Target, a response regulator receiver from *Rhodomicrobium*: MRASLPTEPASERDDLKAENPIEGVRVFFVEDEVLVAMLMEDFLEELGCVVAASAHRVGAALQKIEQVKFDVAVLDINVAGETVTPVAEELERRSIPFIFASGYCGNVLDDRFAGRPLLIKPFGQADLAAALLKALAKPAE

Starting nanobody, numbered sequentially along the chain: QVQLQESGGGLVQAGGSLRLSCAASGNTYNILVFGWYRQAPGKEREFVAAIIGDYRTKYADSVKGRFTISRDNAKNTVYLQMNSLKPEDTAVYYCASELPRYWGQGTQVTVSS

Co-folded model of the target and the binder:
């Protein structure tokens, strides 16, 4: 029995355990608004992710990246009036995958980040999961 | 395109209770999170409480155990039950949602000592 077709019991069990490929993924996110951050936390928990940390300012985010281990990040493009670019640059240097979230369609991203997944607010739980999986499948750099 | 209207504020003695209401109208089908903020004279607006759907809540440390947020989806109304009120709870209370800039007009709560 194969993984795509049941060929062996062990392969089937591995496929079944991969049924939720985002289970246990440690997520860091940057969001300055409390209600939006709370919603993000709820979505991630319902997807089976672990909220590793969050930050509401660019400076705090840079400190958290040094202190906390995580697998992927979600970056709000507009964080309390600051661009999130320094955080994105640091994640690139560390080869940590990330996605963007925005209330603005496409007009604030540096072209260098054009290949990263982008979520336009408001987005649903399924959209978040798909973007995270896309980022995890194509590591930064 | 969402309007929020607070009500239920007033003058109350320390140790008393008030229940604030936030009526939401307009296109509310995508609003998952409601919250309450407050602003005392001369201070910055601060977070008080939030509710996701009907079940998950978060509170500022200063109000935990005294305030309860709840939601009636049939009426599109969010409530803040405020018990054991203290003079430092005196503020204008604002309802908000997770969508940008959907603040209500505010309702004054004054707690006399």
């Amino acid at each position: 029995m194969r993984a795509s077709l049941p060929t062996e019991p062990a392969s089937e069990r591995d496929d079944l355990k991969a049924e939720n490929p985002i289970e246990g993924v440690r997520v860091f996110f940057v969001e300055d608004e409390v209600l939006v951050a709370m919603l993000m936390e709820d979505f991630l928990e319902e997807l089976g992710c672990v909220v590793a940390a969050s930050a509401h300012r660019v400076g705090a985010a840079l400190q958290k990246i040094e202190q906390v281990k995580f697998d992927v990040a979600v970056l709000d493009i507009n964080v309390a009036g600051e661009t999130v670019t320094p955080v994105a640059e640091e994640l690139e240097r560390r080869s940590i995958p990330f996605i963007f979230a925005s209330g603005y369609c496409g007009n604030v991203l540096d072209d260098r980040f054009a290949g990263r997944p982008l979520l336009i607010k408001p987005f649903g739980q399924a959209d978040l999961a798909a973007a995270l999986l896309k980022a995890l499948a194509k590591p930064a750099e | 395109q969402v309007q929020l209207q607070e009500s239920g504020g007033g003058l109350v003695q320390a140790g008393g209770s008030l229940r604030l209401s936030c009526a939401a109208s307009g296109n509310t089908y995508n609003i998952l999170v409601f919250g309450w903020y407050r602003q005392a004279p001369g201070k910055e607006r601060e977070f008080v409480a939030a509710i996701i759907g009907d079940y998950r809540t978060k509170y500022a440390d200063s109000v935990k155990g005294r305030f309860t947020i709840s939601r009636d989806n049939a009426k599109n109304t969010v409530y803040l039950q405020m018990n054991s009120l203290k003079p430092e709870d005196t503020a204008v209370y604002y309802c908000a949602s997770e969508l940008p800039r959907y603040w209500g007009q505010g309702t004054q709560v004054t707690v006399s000592s």

All structures and binding effects here come from computation, not from measurement.

## Candidate 1: Y55I/T57N

In the nanobody's CDR2, Tyr55 hydrogen-bonds to target Asp42 and Glu46, while Thr57 only grazes target Met38. With Y55I/T57N, predicted binding is reduced. Neither new residue keeps a steady contact. Isoleucine has no hydroxyl to offer the acids, which may explain the loss.

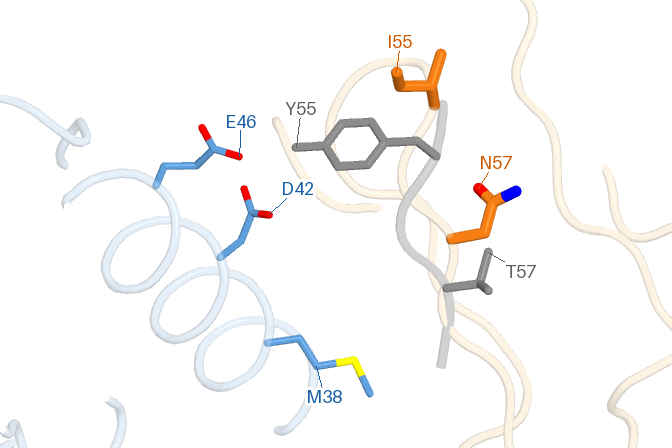
Y55I/T57N beside target Met38, Asp42 and Glu46, with old side chains gray, new ones orange and target residues blue. In every panel, a dashed line is a polar contact in that particular model; the discussion ignores those that don't recur across predictions.

## Candidate 2: G35F/I52K/R56H

Gly35 in CDR1 brushes target Leu35. In CDR2, Ile52 packs against target Met38 and Asp42, and Arg56 forms salt bridges with target Glu41, Asp42 and Glu45. The candidate is predicted to bind far worse. No reliable pose emerges. Histidine is shorter than arginine and mostly uncharged, and a ring replacing glycine may not fit, but the causes cannot be separated.

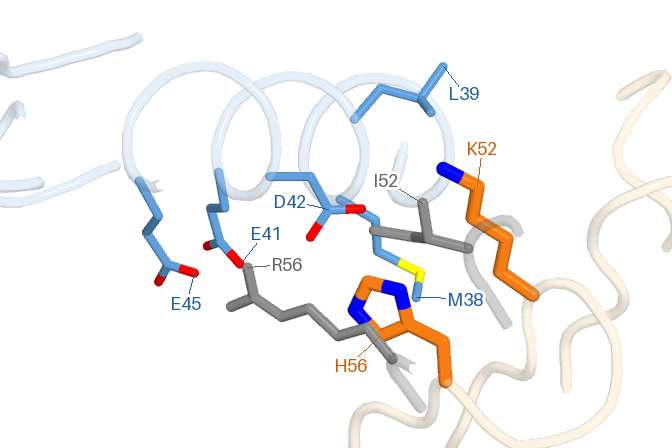
I52K/R56H near target Met38, Leu39, Glu41, Asp42 and Glu45.

## Candidate 3: A96G/S97D/E98D

In CDR3, Ala96 and Ser97 lightly touch target Leu35, and Glu98 rests on target Leu39. These replacements are predicted to be strongly deleterious. The model cannot place the nanobody with confidence. Short acidic side chains may be costly to bury against leucines, and glycine may loosen the loop's base.

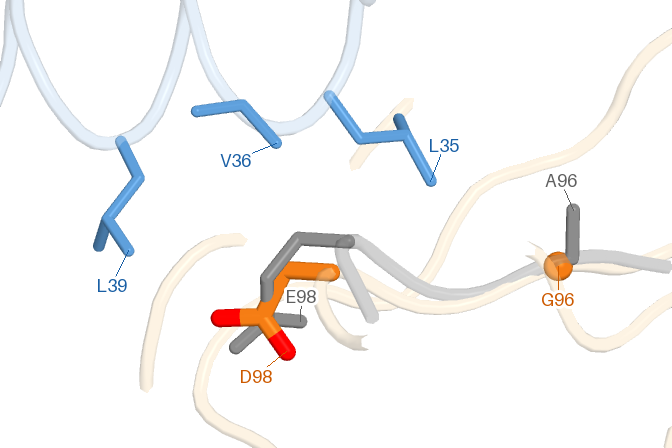
E98D and A96G near target Leu35, Val36 and Leu39.

## Candidate 4: I52M/R56L

These replacements take away Ile52's branched side chain, which lies on target Met38 and Asp42, and Arg56's charge, which pairs with the target's acids. Affinity is expected to drop sharply. The pose is again uncertain. Leucine cannot form salt bridges, a plausible cause, though methionine may also contribute.

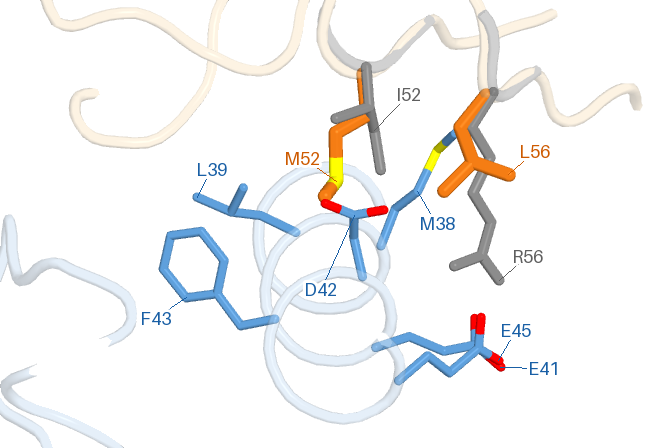
R56L/I52M laid onto the earlier pose, with target Met38, Leu39, Glu41, Asp42, Phe43 and Glu45.

## Candidate 5: L32R/R101E

Leu32 in CDR1 packs against target Leu39 and Phe43, whereas Arg101 in CDR3 has no steady contact. Predicted binding is improved, and this becomes the running best.

Arg32 keeps both hydrophobic contacts and adds salt bridges to target Asp42 and Glu46. Arginine seems suited to this boundary on the target helix, with its carbon chain on the nonpolar residues and its charged tip at the acids. Glu101 stays off the interface, although an indirect contribution is possible.

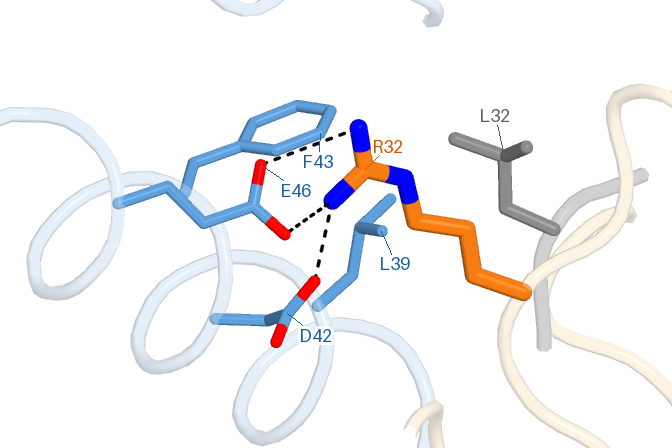
L32R with target Leu39, Asp42, Phe43 and Glu46.

## Candidate 6: R32I/R56A

In the running best, Arg32 spans target Leu39, Phe43, Asp42 and Glu46, and Arg56 pairs with target Glu45. By the model, R32I/R56A is much less likely to bind. Ile32 preserves the packing on Leu39 and Phe43 but loses the salt bridges, and Ala56 makes no steady contact. Nonpolar packing alone apparently cannot make up for the lost charge pairs.

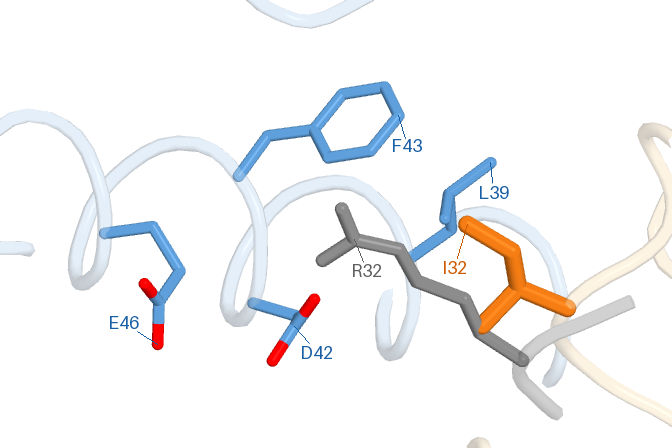
R32I with target Leu39, Asp42, Phe43 and Glu46.

## Candidate 7: V33F/A50Y

Val33 in CDR1 sits against target Leu35, Met38 and Leu39, and Ala50 in CDR2 also meets Met38. Putting aromatic rings at both positions greatly reduces predicted binding. No dependable pose is found. The small residues already reach the helix, so one or both rings probably crowd it.

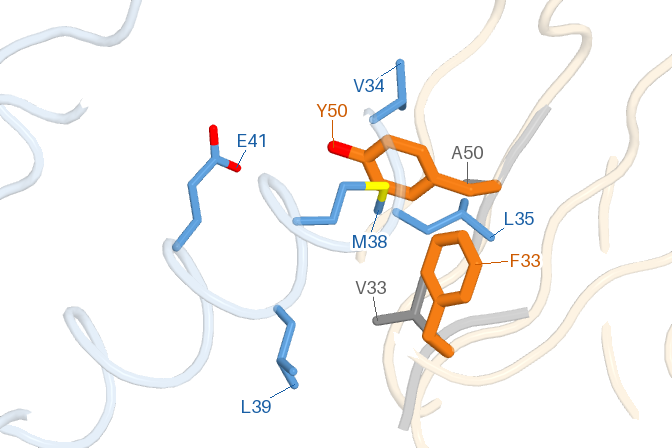
A50Y/V33F laid onto the earlier pose, with target Val34, Leu35, Met38, Leu39 and Glu41.

## Candidate 8: E98N/L99F

In CDR3, Glu98 contacts target Leu39, while Leu99 just reaches target Pro122. The pair of replacements is predicted to be beneficial and is carried forward.

Phe99 packs against target Val36 and Leu39 and the loop of Lys121, Pro122 and Phe123. Asn98 lies on target Leu35 and Val36, while the nanobody's Val33 loses contact with Leu39. The ring likely fills a space between helix and loop that leucine left open. Removing a charge from beside nonpolar residues may help too.

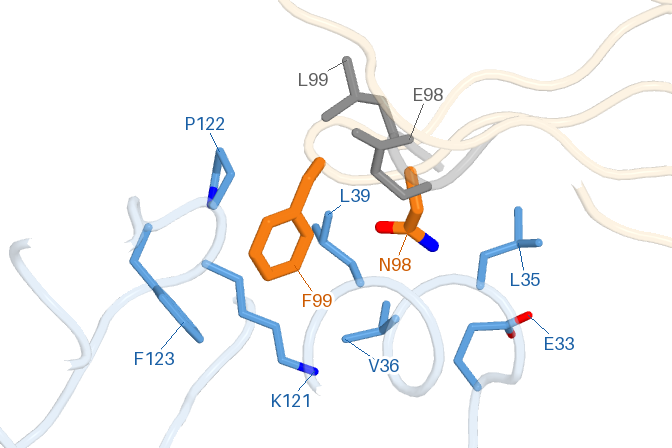
L99F/E98N with target Glu33, Leu35, Val36, Leu39, Lys121, Pro122 and Phe123.

## Candidate 9: I52L/P100G

Ile52 now touches target Met38, Leu39 and Asp42, and Pro100 in CDR3 has no steady partner. I52L/P100G is expected to enhance affinity, making it the running best.

Leu52 retains Met38 and Asp42, and Gly100 makes no steady contact. Elsewhere in the nanobody, Arg32 gains a hydrogen bond to target Gln125, Val33 regains target Leu39, and Asn98 shifts from target Leu35 and Val36 to Leu39. The replaced residues' own contacts do not explain the gain, but a more flexible CDR3 may let the interface settle.

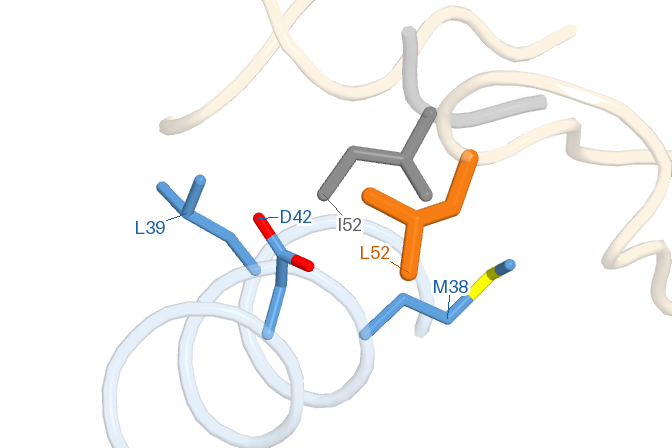
I52L with target Met38, Leu39 and Asp42.

## Candidate 10: R32Y/F99L

Arg32 combines packing with bonds to target Asp42, Glu46 and Gln125. Phe99 lies among target Val36, Leu39, Phe43 and the Lys121–Phe123 loop. This candidate is predicted to bind much worse. Its placement is uncertain. Tyrosine lacks the charge for salt bridges and leucine barely reached the loop earlier, so both anchors may be weakened.

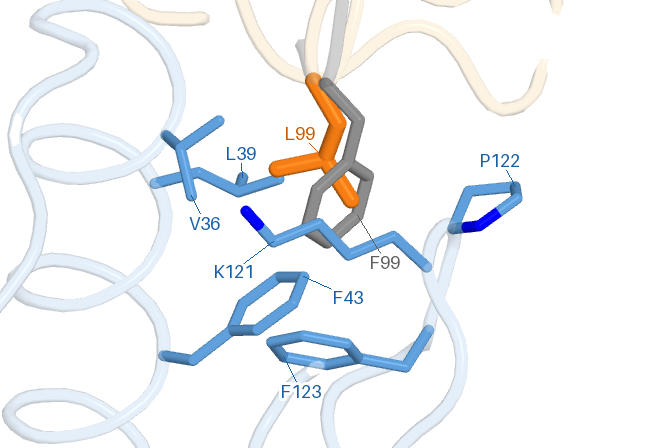
F99L with target Val36, Leu39, Phe43, Lys121, Pro122 and Phe123.

## Candidate 11: T57A/K58R

In CDR2, Thr57 skims target Met38, and Lys58 packs against target Val34 and Met38. Predicted binding is essentially unchanged, so the running best stays.

Ala57 has no steady contact. Arg58 keeps the packing and forms a salt bridge with target Glu41, as does the nanobody's Arg56. Exposed salt bridges may add little because they compete with water, or T57A may offset a gain.

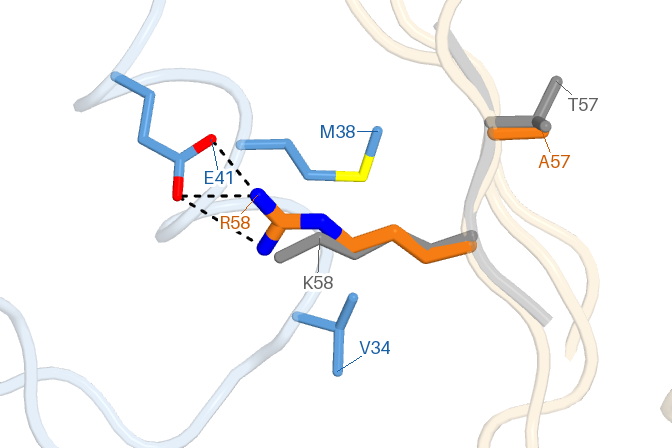
K58R/T57A with target Val34, Met38 and Glu41.

## Candidate 12: R32K/L52F

Arg32 bonds to target Asp42, Glu46 and Gln125, and Leu52 rests on target Met38 and Asp42. The model makes binding far less likely after R32K/L52F. It offers no trustworthy pose. Lysine keeps the charge but lacks arginine's broad hydrogen-bonding tip, and a rigid ring may fit poorly at 52. Either could be responsible.

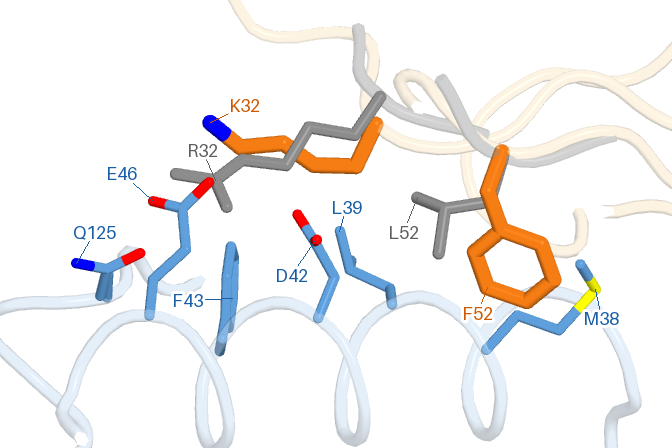
R32K/L52F laid onto the earlier pose, with target Met38, Leu39, Asp42, Phe43, Glu46 and Gln125.

## Candidate 13: N98E/F99K

Asn98 touches target Leu39, and Phe99 occupies the space between the target's helix and loop. N98E/F99K is expected to reduce affinity. Glu98 still meets Leu39, but Lys99 has no steady contact, and the nanobody's Arg32 loses its bond to target Gln125. Losing the ring seems the likelier cause, since a charged side chain suits this largely nonpolar site poorly.

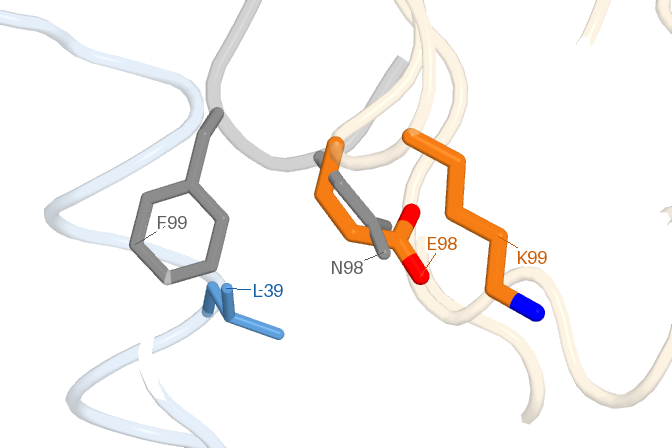
F99K/N98E near target Leu39, with the old binder laid onto the new pose.

## Candidate 14: F34M/L52R/K58R

Phe34 in CDR1 grazes target Leu35, Leu52 packs on target Met38 and Asp42, and Lys58 lies on target Val34 and Met38. The combination is predicted to bind better and becomes the running best.

Arg52 keeps its predecessor's packing and adds salt bridges to target Asp42 and Glu45. Arg58 reaches target Glu41, and Met34 remains marginal. The nanobody's Arg32 now also packs on Asp42, though its Asp54 comes near the like-charged Glu45. Since K58R brought no net predicted gain alongside T57A, Arg52 is a plausible driver, but it is not tested alone.

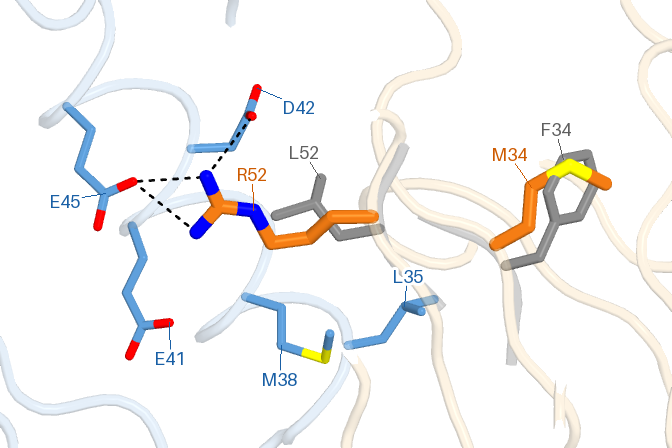
L52R/F34M with target Leu35, Met38, Glu41, Asp42 and Glu45.

## Candidate 15: V33A/R52Q/F99I

Val33 covers target Leu35, Met38 and Leu39, Arg52 pairs with target Asp42 and Glu45, and Phe99 joins the target's helix and loop. The replacements are predicted to be severely deleterious.

Ala33 barely reaches Leu35, and Ile99 keeps only target Pro122. Gln52 packs on Met38 and hydrogen-bonds to its backbone and to Asp42, but forms no salt bridges. The nanobody's Arg56 picks up Asp42, while Arg32 loses target Gln125. The losses in packing and charge pairing probably add up.

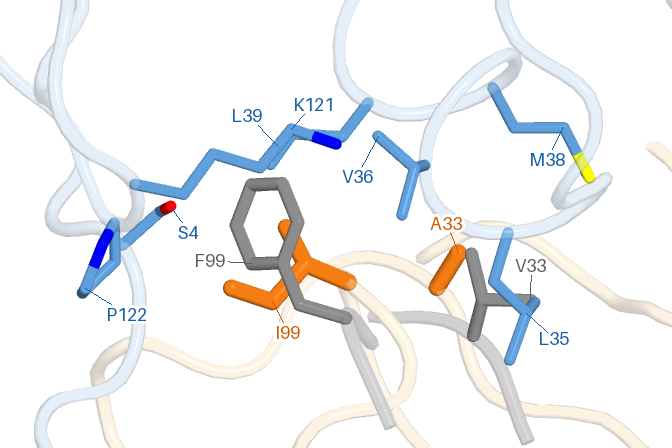
F99I/V33A with target Ser4, Leu35, Val36, Met38, Leu39, Lys121 and Pro122.

## What this target wants

Candidate 14 is the best overall, with a confidently modelled interface and far better predicted binding than the start. It carries L32R/F34M/I52R/K58R/E98N/L99F/P100G/R101E.

Final sequence: QVQLQESGGGLVQAGGSLRLSCAASGNTYNIRVMGWYRQAPGKEREFVAAIRGDYRTRYADSVKGRFTISRDNAKNTVYLQMNSLKPEDTAVYYCASNFGEYWGQGTQVTVSS

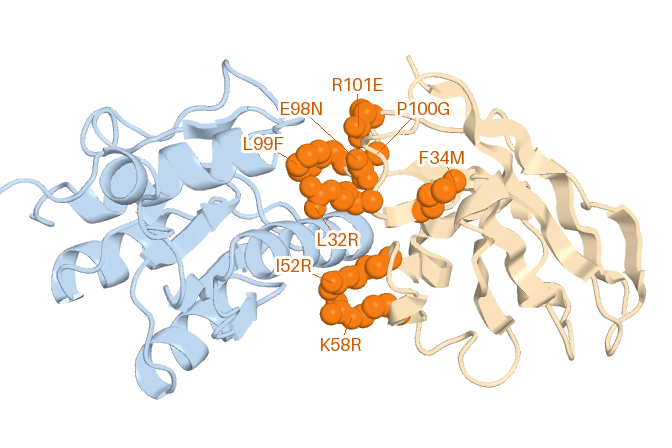
The final complex, with the target pale blue, the nanobody pale orange and side chains that differ from the start as orange spheres.

The predictions favor a binder that covers the nonpolar face of the target helix and pairs with the acids beside it. Arginines at nanobody positions 32, 52 and 58 do both, together reaching target Glu41, Asp42, Glu45 and Glu46, with Arg56 adding a further bridge to Glu45.

On the nonpolar face, the model favors modest side chains at nanobody Val33 and Ala50, a neutral Asn98, and an aromatic ring at 99 reaching the target's Lys121–Phe123 loop. Framework Tyr37 meets target Glu33 and Leu35, and Phe47 covers target Val34, though neither is varied.

The predictions argue against removing the arginines at 32, 52 or 56, placing rings at 33 and 50, shrinking Val33, adding aspartates at 97 and 98, or giving up Phe99. Every candidate combines replacements, so these preferences for individual positions remain inferences.